Substitutions in a minibinder against a putative cystathionine beta-synthase

The target was a putative cystathionine beta-synthase from Actinomycetes.

Target sequence: MRKYGFLGGGEQETVGRVLEQKSGSMPSFVHVHPNETIREAIDILREFDVSQIPVVKAEPPVMIGEIVGAVEESALLDAVFTGKASLSDPVSKHMGAALPMIGSKEPVSAAVSAFESASALTVVDNGKPIGVITRQDLLGYVVS

Starting binder sequence: SEAERLLRKAIKYLRFIIRQARRFGDMEYYREEFLNYALRFVRSFFRRYGEEERRRAVEELERVYEEFVEAEREAQ

The two are predicted to dock like this:
Amino acid sequence: MRKYGFLGGGEQETVGRVLEQKSGSMPSFVHVHPNETIREAIDILREFDVSQIPVVKAEPPVMIGEIVGAVEESALLDAVFTGKASLSDPVSKHMGAALPMIGSKEPVSAAVSAFESASALTVVDNGKPIGVITRQDLLGYVVS
Amino acid sequence: SEAERLLRKAIKYLRFIIRQARRFGDMEYYREEFLNYALRFVRSFFRRYGEEERRRAVEELERVYEEFVEAEREAQ
């Protein structure tokens, strides 16, 4: 049974809780690498049903310092449909700036404030990226 | 069912970890990532669901762990 509002437990809701709801119960950090193709990036975005993913350097470990950019499904598709990109192009050629970060233990109100100037946020826990949330994810959390 | 949907999502992500492990070959790093995620999933899932759902989850997690072990063997 779904709860209404982001205060469904009576406790302050965190960004990590929003991410858990989006992921179903366990957050995951889906990403691509600069040398992967636009086709591979679109496939991953669709496979995991997400609108944006970070671009991470090719070498492990995956820490916040390894994030070099981001891709958004709509922007990639737009670029391909308008002839500005090929599906075979590397992600590095078409990626945007890395998403702003937010701590998993920060309150949802911090995410609301961050979304005034960003469309998506990378969620971080102890220096490690654990997922991405969007305005749509936050809205879905509030109305659920 | 919701339990089946959540399990399927977890297995999909564990397979993503295996793909990363095959690509980069740092098997100790990726084993830790795999096991930490699986453990956290089990803790969350077993709190919410009963014996039948738990048994199915164990079966699927064991199968995907065998996939990781095979990737590890190939990297050796």

All structures and binding effects described here were computed, not measured, and should be read as predictions.

1. The first candidate combined Y30S and E33D in the binder's second helix. The starting design had no reliable placement on the target, so neither old residue had assignable contacts. Predicted binding went down relative to the start, and both substitutions were dropped. They removed an aromatic ring and shortened an acidic side chain, but the placement stayed uncertain and no contacts explained the decline.

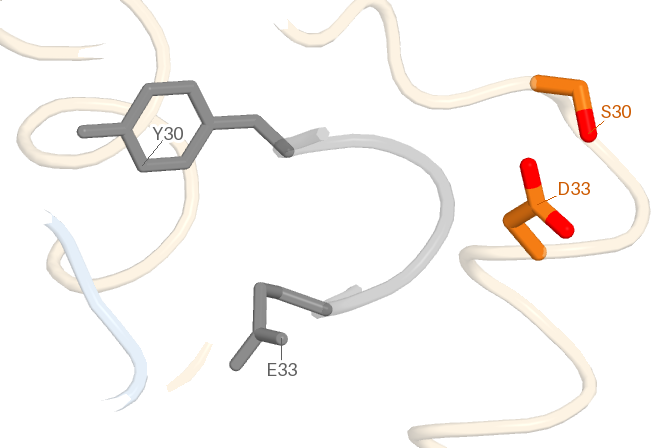
Y30S and E33D, with the old binder laid onto the new pose, old side chains in gray and new in orange; target residues, blue in close-ups, are too distant to appear here. These views use one predicted model apiece and draw its polar contacts as dashes; the text counts only contacts that most of the models share.

2. R19E reversed a charge in the binder's first helix, where the arginine's partners were likewise unknown. This candidate was predicted to underperform the starting design. It could not be placed reliably either, leaving the cause unclear, and R19 stayed.

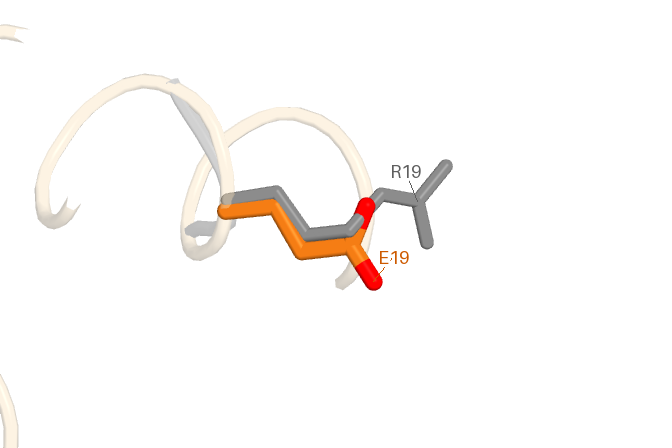
R19E, with the old binder laid onto the new pose and no target residue near enough to draw.

3. Y37R exchanged a second-helix tyrosine, with no established contacts, for a flexible, positively charged side chain. The predicted effect on binding was neutral. No dependable interface emerged, and the starting sequence remained the best design so far.

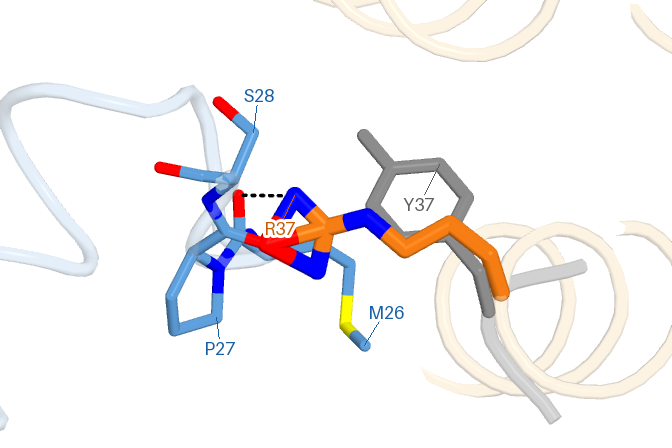
Y37R beside target M26, P27 and S28.

4. R23K swapped one positive residue for another in the first helix, where the arginine had no assignable partner. Modeled association was favored over the starting design, and the substitution was kept. The binder now had a credible placement, with K23 forming a salt bridge to target E36. Arginine is also positive, so charge alone could not explain the gain; lysine's smaller tip may have fitted better.

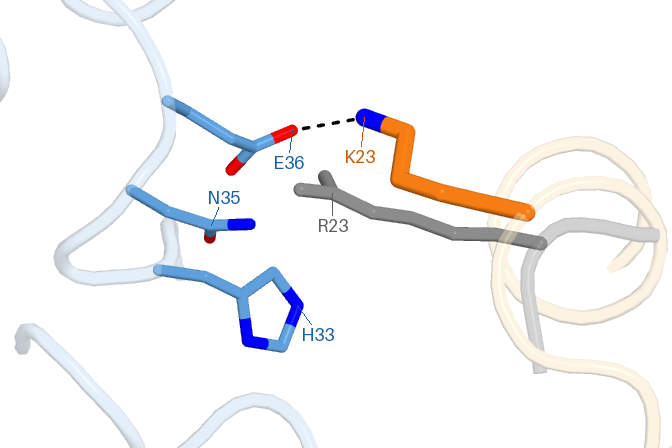
R23K with target H33, N35 and E36.

5. F24Y added a hydroxyl to a first-helix ring that rested against target H33 and A58. Predicted binding was flat against the best design so far. The tyrosine kept both contacts and added a hydrogen bond to target E36, which perhaps only repaid the cost of taking the polar groups out of water. F24 stayed.

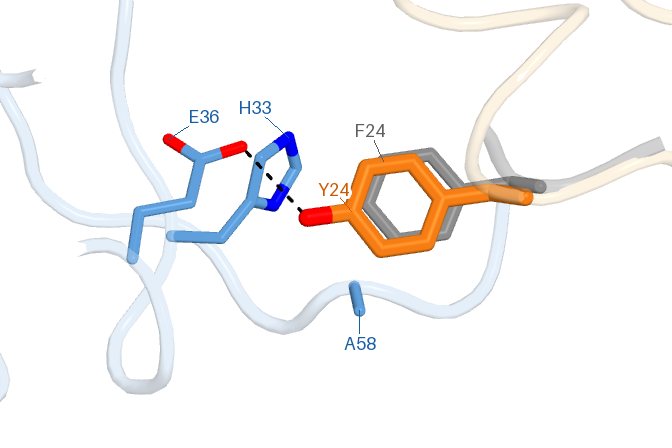
F24Y with target H33, E36 and A58.

6. D26Y replaced an aspartate in the loop between the binder's helices, where it lay against target P60. The candidate was predicted to outperform the best design so far and was carried forward. Y26 covered both E59 and P60 of the target. Binder K23 and F24 also settled against target E36, while binder Q20 lost a hydrogen bond to target H31 and binder F41 left target M26. An aromatic face probably suited the proline ring, and removing a negative charge near target E59 may have helped.

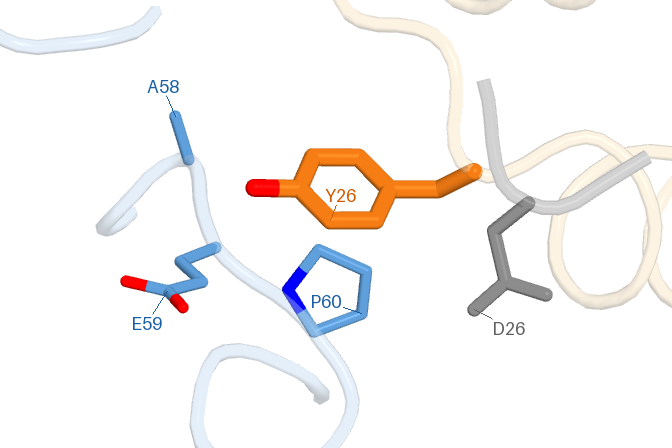
D26Y with target A58, E59 and P60.

7. Q20L and K23A in the first helix came with M27F in the second. Q20 had hydrogen-bonded to target H33, K23 had formed salt bridges with target E36 and E40, and M27 had no lasting contact. The predicted effect was strongly unfavorable, and the set was discarded. L20 only grazed target H31 and H33, while A23 and F27 held no steady contact. Losing the salt bridges was a plausible cause, though the three effects could not be separated.

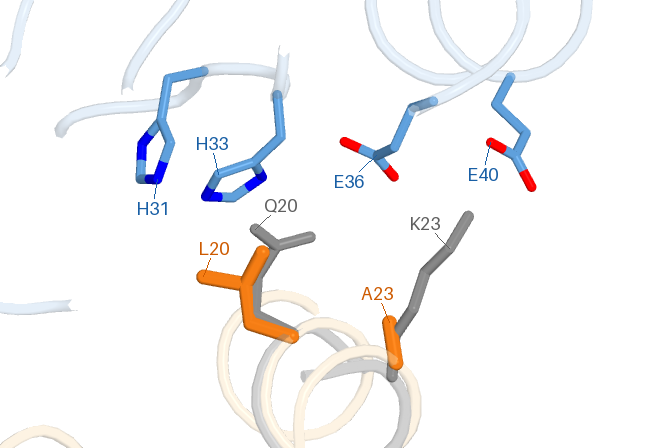
Q20L and K23A with target H31, H33, E36 and E40.

8. Q20V replaced the same glutamine, the hydrogen-bond partner of target H33, and N36D changed a second-helix residue with no persistent target contact. Computed association was favored over the best design so far, and both were kept. V20 sat against target H33, while D36 remained unengaged. A compact nonpolar group may have suited the histidine ring, but neither substitution was tested alone.

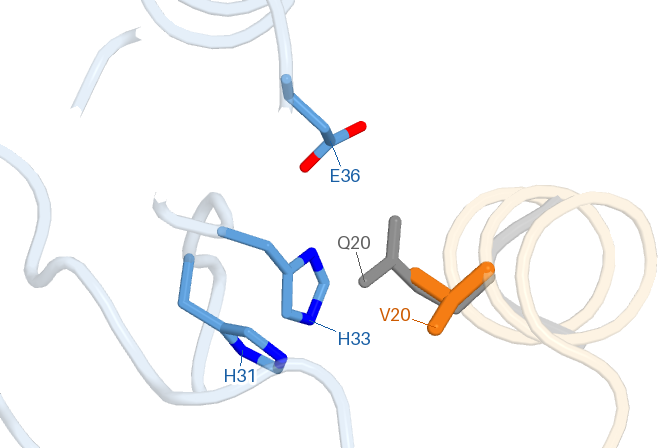
Q20V with target H31, H33 and E36.

9. K9G removed a first-helix side chain that only brushed target K22 and S23. Predicted binding was about level with the best design so far, and K9 was retained. Glycine made no steady contact, suggesting that the lysine's light touch had contributed little.

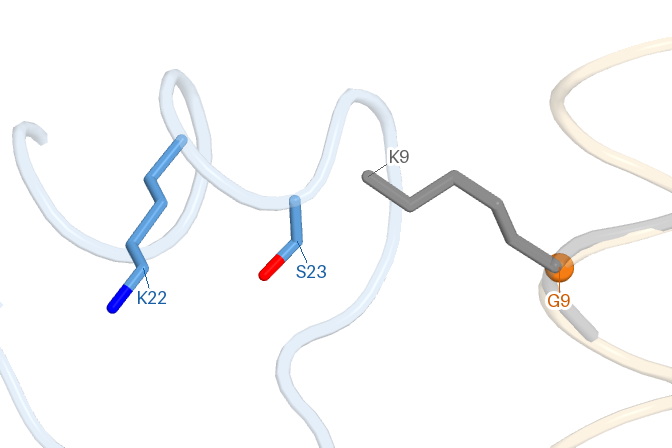
K9G near target K22 and S23.

10. K23N put a shorter, neutral amide in place of the lysine that bridged to target E36 and E40. This candidate was predicted to bind less well than the best design so far and was set aside. N23 made only glancing contact with target E36, and both salt bridges vanished. This single change suggested that the acidic patch favored lysine's combination of reach and charge.

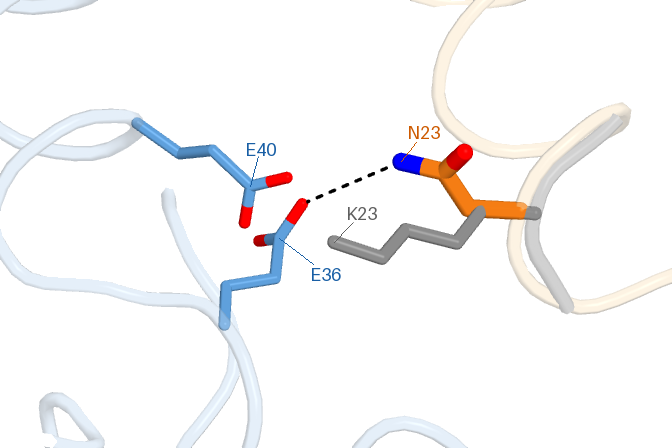
K23N with target E36 and E40.

11. F24T in the first helix was joined by Y29H and S44V in the second. F24 had contacted target H33, E36 and A58; Y29 had lain against target P60 and P61 and hydrogen-bonded to the backbone of target V62; S44 had skimmed target S25. The prediction was favorable, and all three were adopted. T24 kept target H33 and A58, H29 kept the prolines without the hydrogen bond, and V44 lightly touched target G24, S25 and M26. Elsewhere, binder F16 reached target I44 and binder Y30 reached target P60, while binder R48 lost its hydrogen bond to the backbone of target G24. Smaller residues at 24 and 29 may have let the binder settle differently, though no single substitution could be credited.

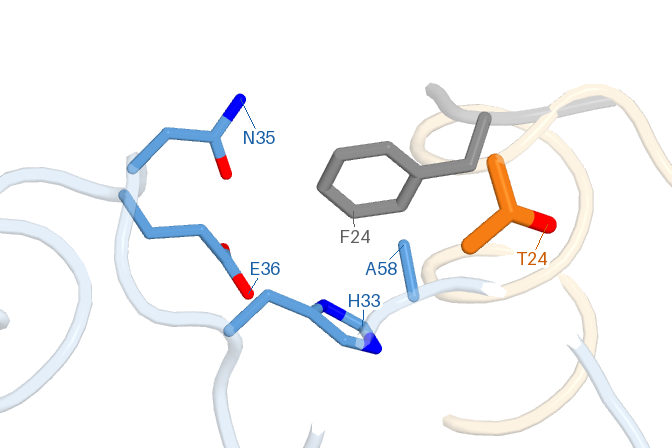
F24T with target H33, N35, E36 and A58.

12. V20L enlarged the residue touching target H33, and Y26D removed the ring covering target E59 and P60. Modeled association was strongly disfavored relative to the best design so far, and neither was kept. L20 shifted to target H31, and D26 scarcely reached target P60. Undoing the earlier gain at position 26 probably contributed; leucine's share was uncertain.

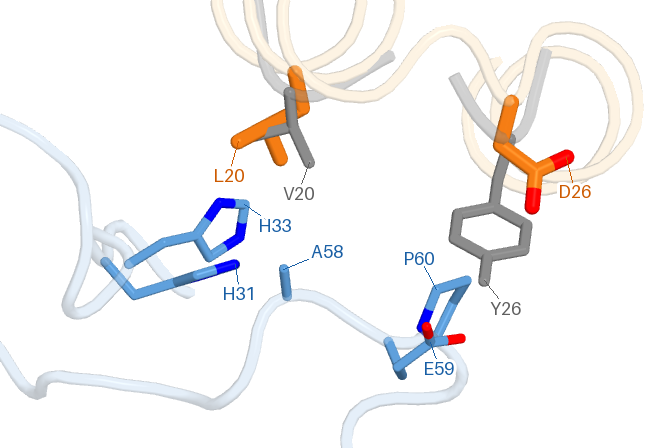
V20L and Y26D with target H31, H33, A58, E59 and P60.

13. F16W enlarged a first-helix ring nestled among target V30, H31, I44 and F48, while Y26F took the hydroxyl off the ring at target E59 and P60. Predicted binding fell sharply, and the pair was rejected. F26 kept both contacts, but W16 lost target I44. Binder R19 also left target I44 and moved its salt bridge from target E36 to E47, and binder T24 lost target A58. The bulkier tryptophan may have disturbed the fit, although a role for the missing hydroxyl could not be excluded.

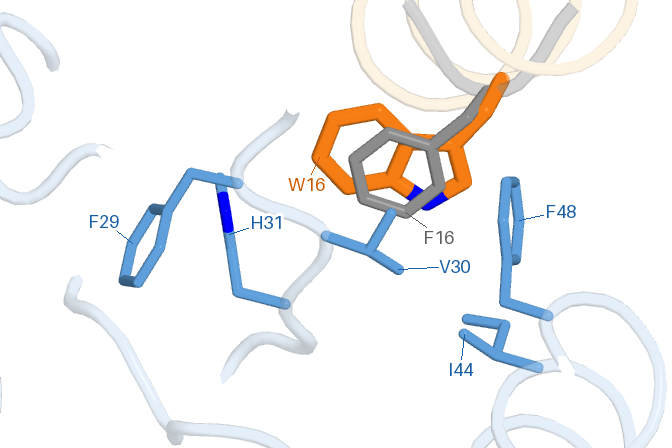
F16W with target F29, V30, H31, I44 and F48.

14. Y26D, H29Y and V44S restored three starting residues. Y26 had rested on target E59 and P60, H29 on target P60 and P61, and V44 lightly on target G24 through M26. The candidate was predicted to underperform the best design so far by a wide margin and was dropped. D26 retained only target P60, and S44 just grazed target S25. Y29 kept the prolines and regained its hydrogen bond to the backbone of target V62, apparently without offsetting the losses. The aspartate at 26 was again a likely contributor.

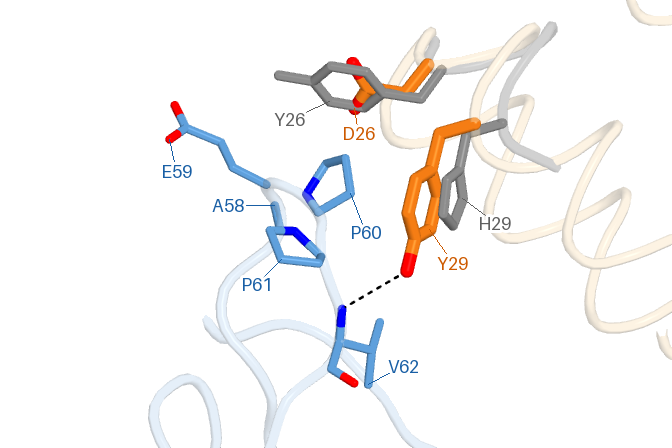
Y26D and H29Y with target A58, E59, P60, P61 and V62.

15. Y13M and Y37W changed a tyrosine in each helix. Y13 had lain along target S28, F29 and V30 and hydrogen-bonded to the backbone of target F29, while Y37 had touched target M26. The computed effect was strongly unfavorable, so both tyrosines stayed. W37 still met target M26, but M13 retained only target S28. Losing the broad ring and hydroxyl at position 13 seemed the likelier cause, though it was not isolated.

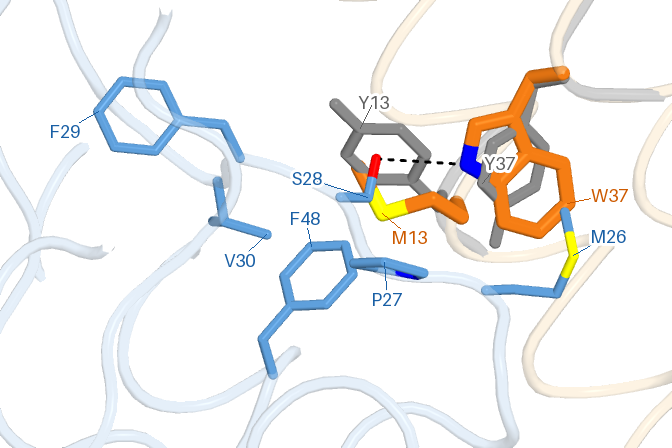
Y13M and Y37W with target M26, P27, S28, F29, V30 and F48.

16. R40G removed a long, charged second-helix side chain that leaned on target M26. Predicted association was favored over the best design so far, and the substitution was kept. G40 hardly touched that methionine, binder F41 moved from target M26 to S25, and binder R48 recovered its hydrogen bond to the backbone of target G24. Glycine usually costs helix stability, but here the freed space may have let the helix fit this target loop better.

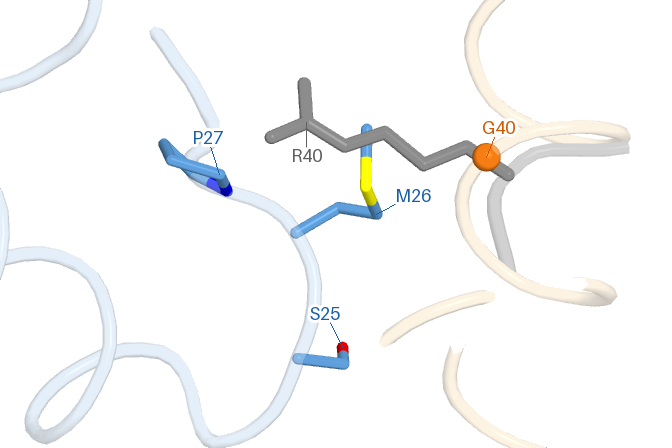
R40G with target S25, M26 and P27.

17. F16R put a charged side chain where phenylalanine had contacted target V30, H31, I44 and F48. Predicted binding dropped far below that of the best design so far, and F16 stayed. The binder could no longer be placed reliably, probably because this largely nonpolar patch offered a poor environment for a buried charge.

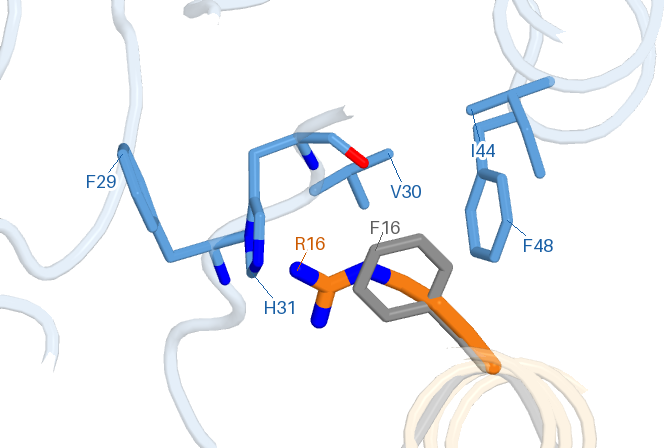
F16R, laid onto the earlier design's pose, with target F29, V30, H31, I44 and F48.

18. F16T replaced the same ring, in contact with the same target patch, with a small polar residue. This candidate was predicted to fall far short of the best design so far and was discarded. Its placement was also uncertain. Since threonine is uncharged, the result suggested that the site depended on phenylalanine's nonpolar bulk and shape.

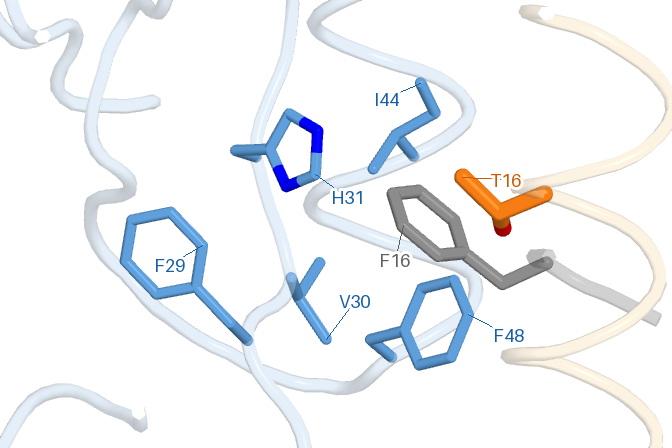
F16T with target F29, V30, H31, I44 and F48.

The best design overall was candidate 16, carrying Q20V, R23K, F24T, D26Y, Y29H, N36D, R40G and S44V. It was predicted to bind far better than the start, with a confidently modeled interface.

Final binder sequence: SEAERLLRKAIKYLRFIIRVARKTGYMEHYREEFLDYALGFVRVFFRRYGEEERRRAVEELERVYEEFVEAEREAQ

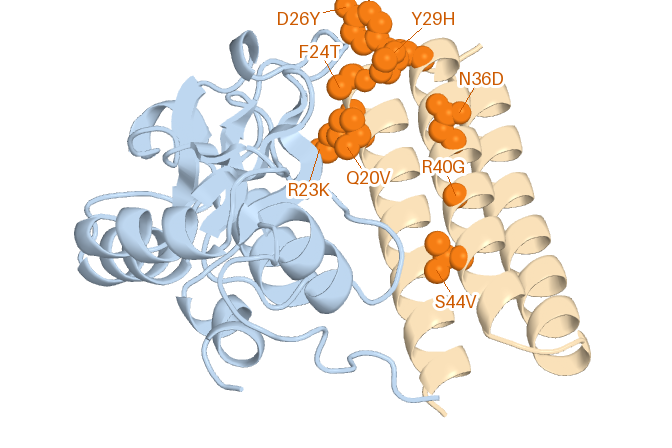
The final complex, with the target in pale blue, the binder in pale orange and side chains that differ from the start as orange spheres.

For this target, the predictions favored a first helix bearing two aromatic anchors: phenylalanine at 16 against target V30, H31, I44 and F48, and probably tyrosine at 13, whose hydroxyl could reach the backbone of target F29. They favored lysine at 23 facing target E36 and E40, with binder R19 also pairing with target E36. Compact residues at 20 and 24 suited the surface around target H33 and A58, although that evidence came from combined substitutions.

Around target P60 and P61, the favored design presented rings at 26, 29 and 30, with the clearest support for tyrosine at 26. Along the second helix, binder E33 formed a salt bridge with target K128, and glycine was preferred to arginine at 40, while binder Y37, F41, V44 and R48 lined the target loop from G24 to M26.

The predictions argued against arginine or threonine at 16, a short neutral residue at 23 and aspartate at 26. Tryptophan at 16, methionine at 13 and leucine at 20 were also suspect, though each appeared only alongside other changes. An added hydrogen bond did not by itself improve predicted binding; well-fitted rings and a well-placed positive charge appeared to matter more.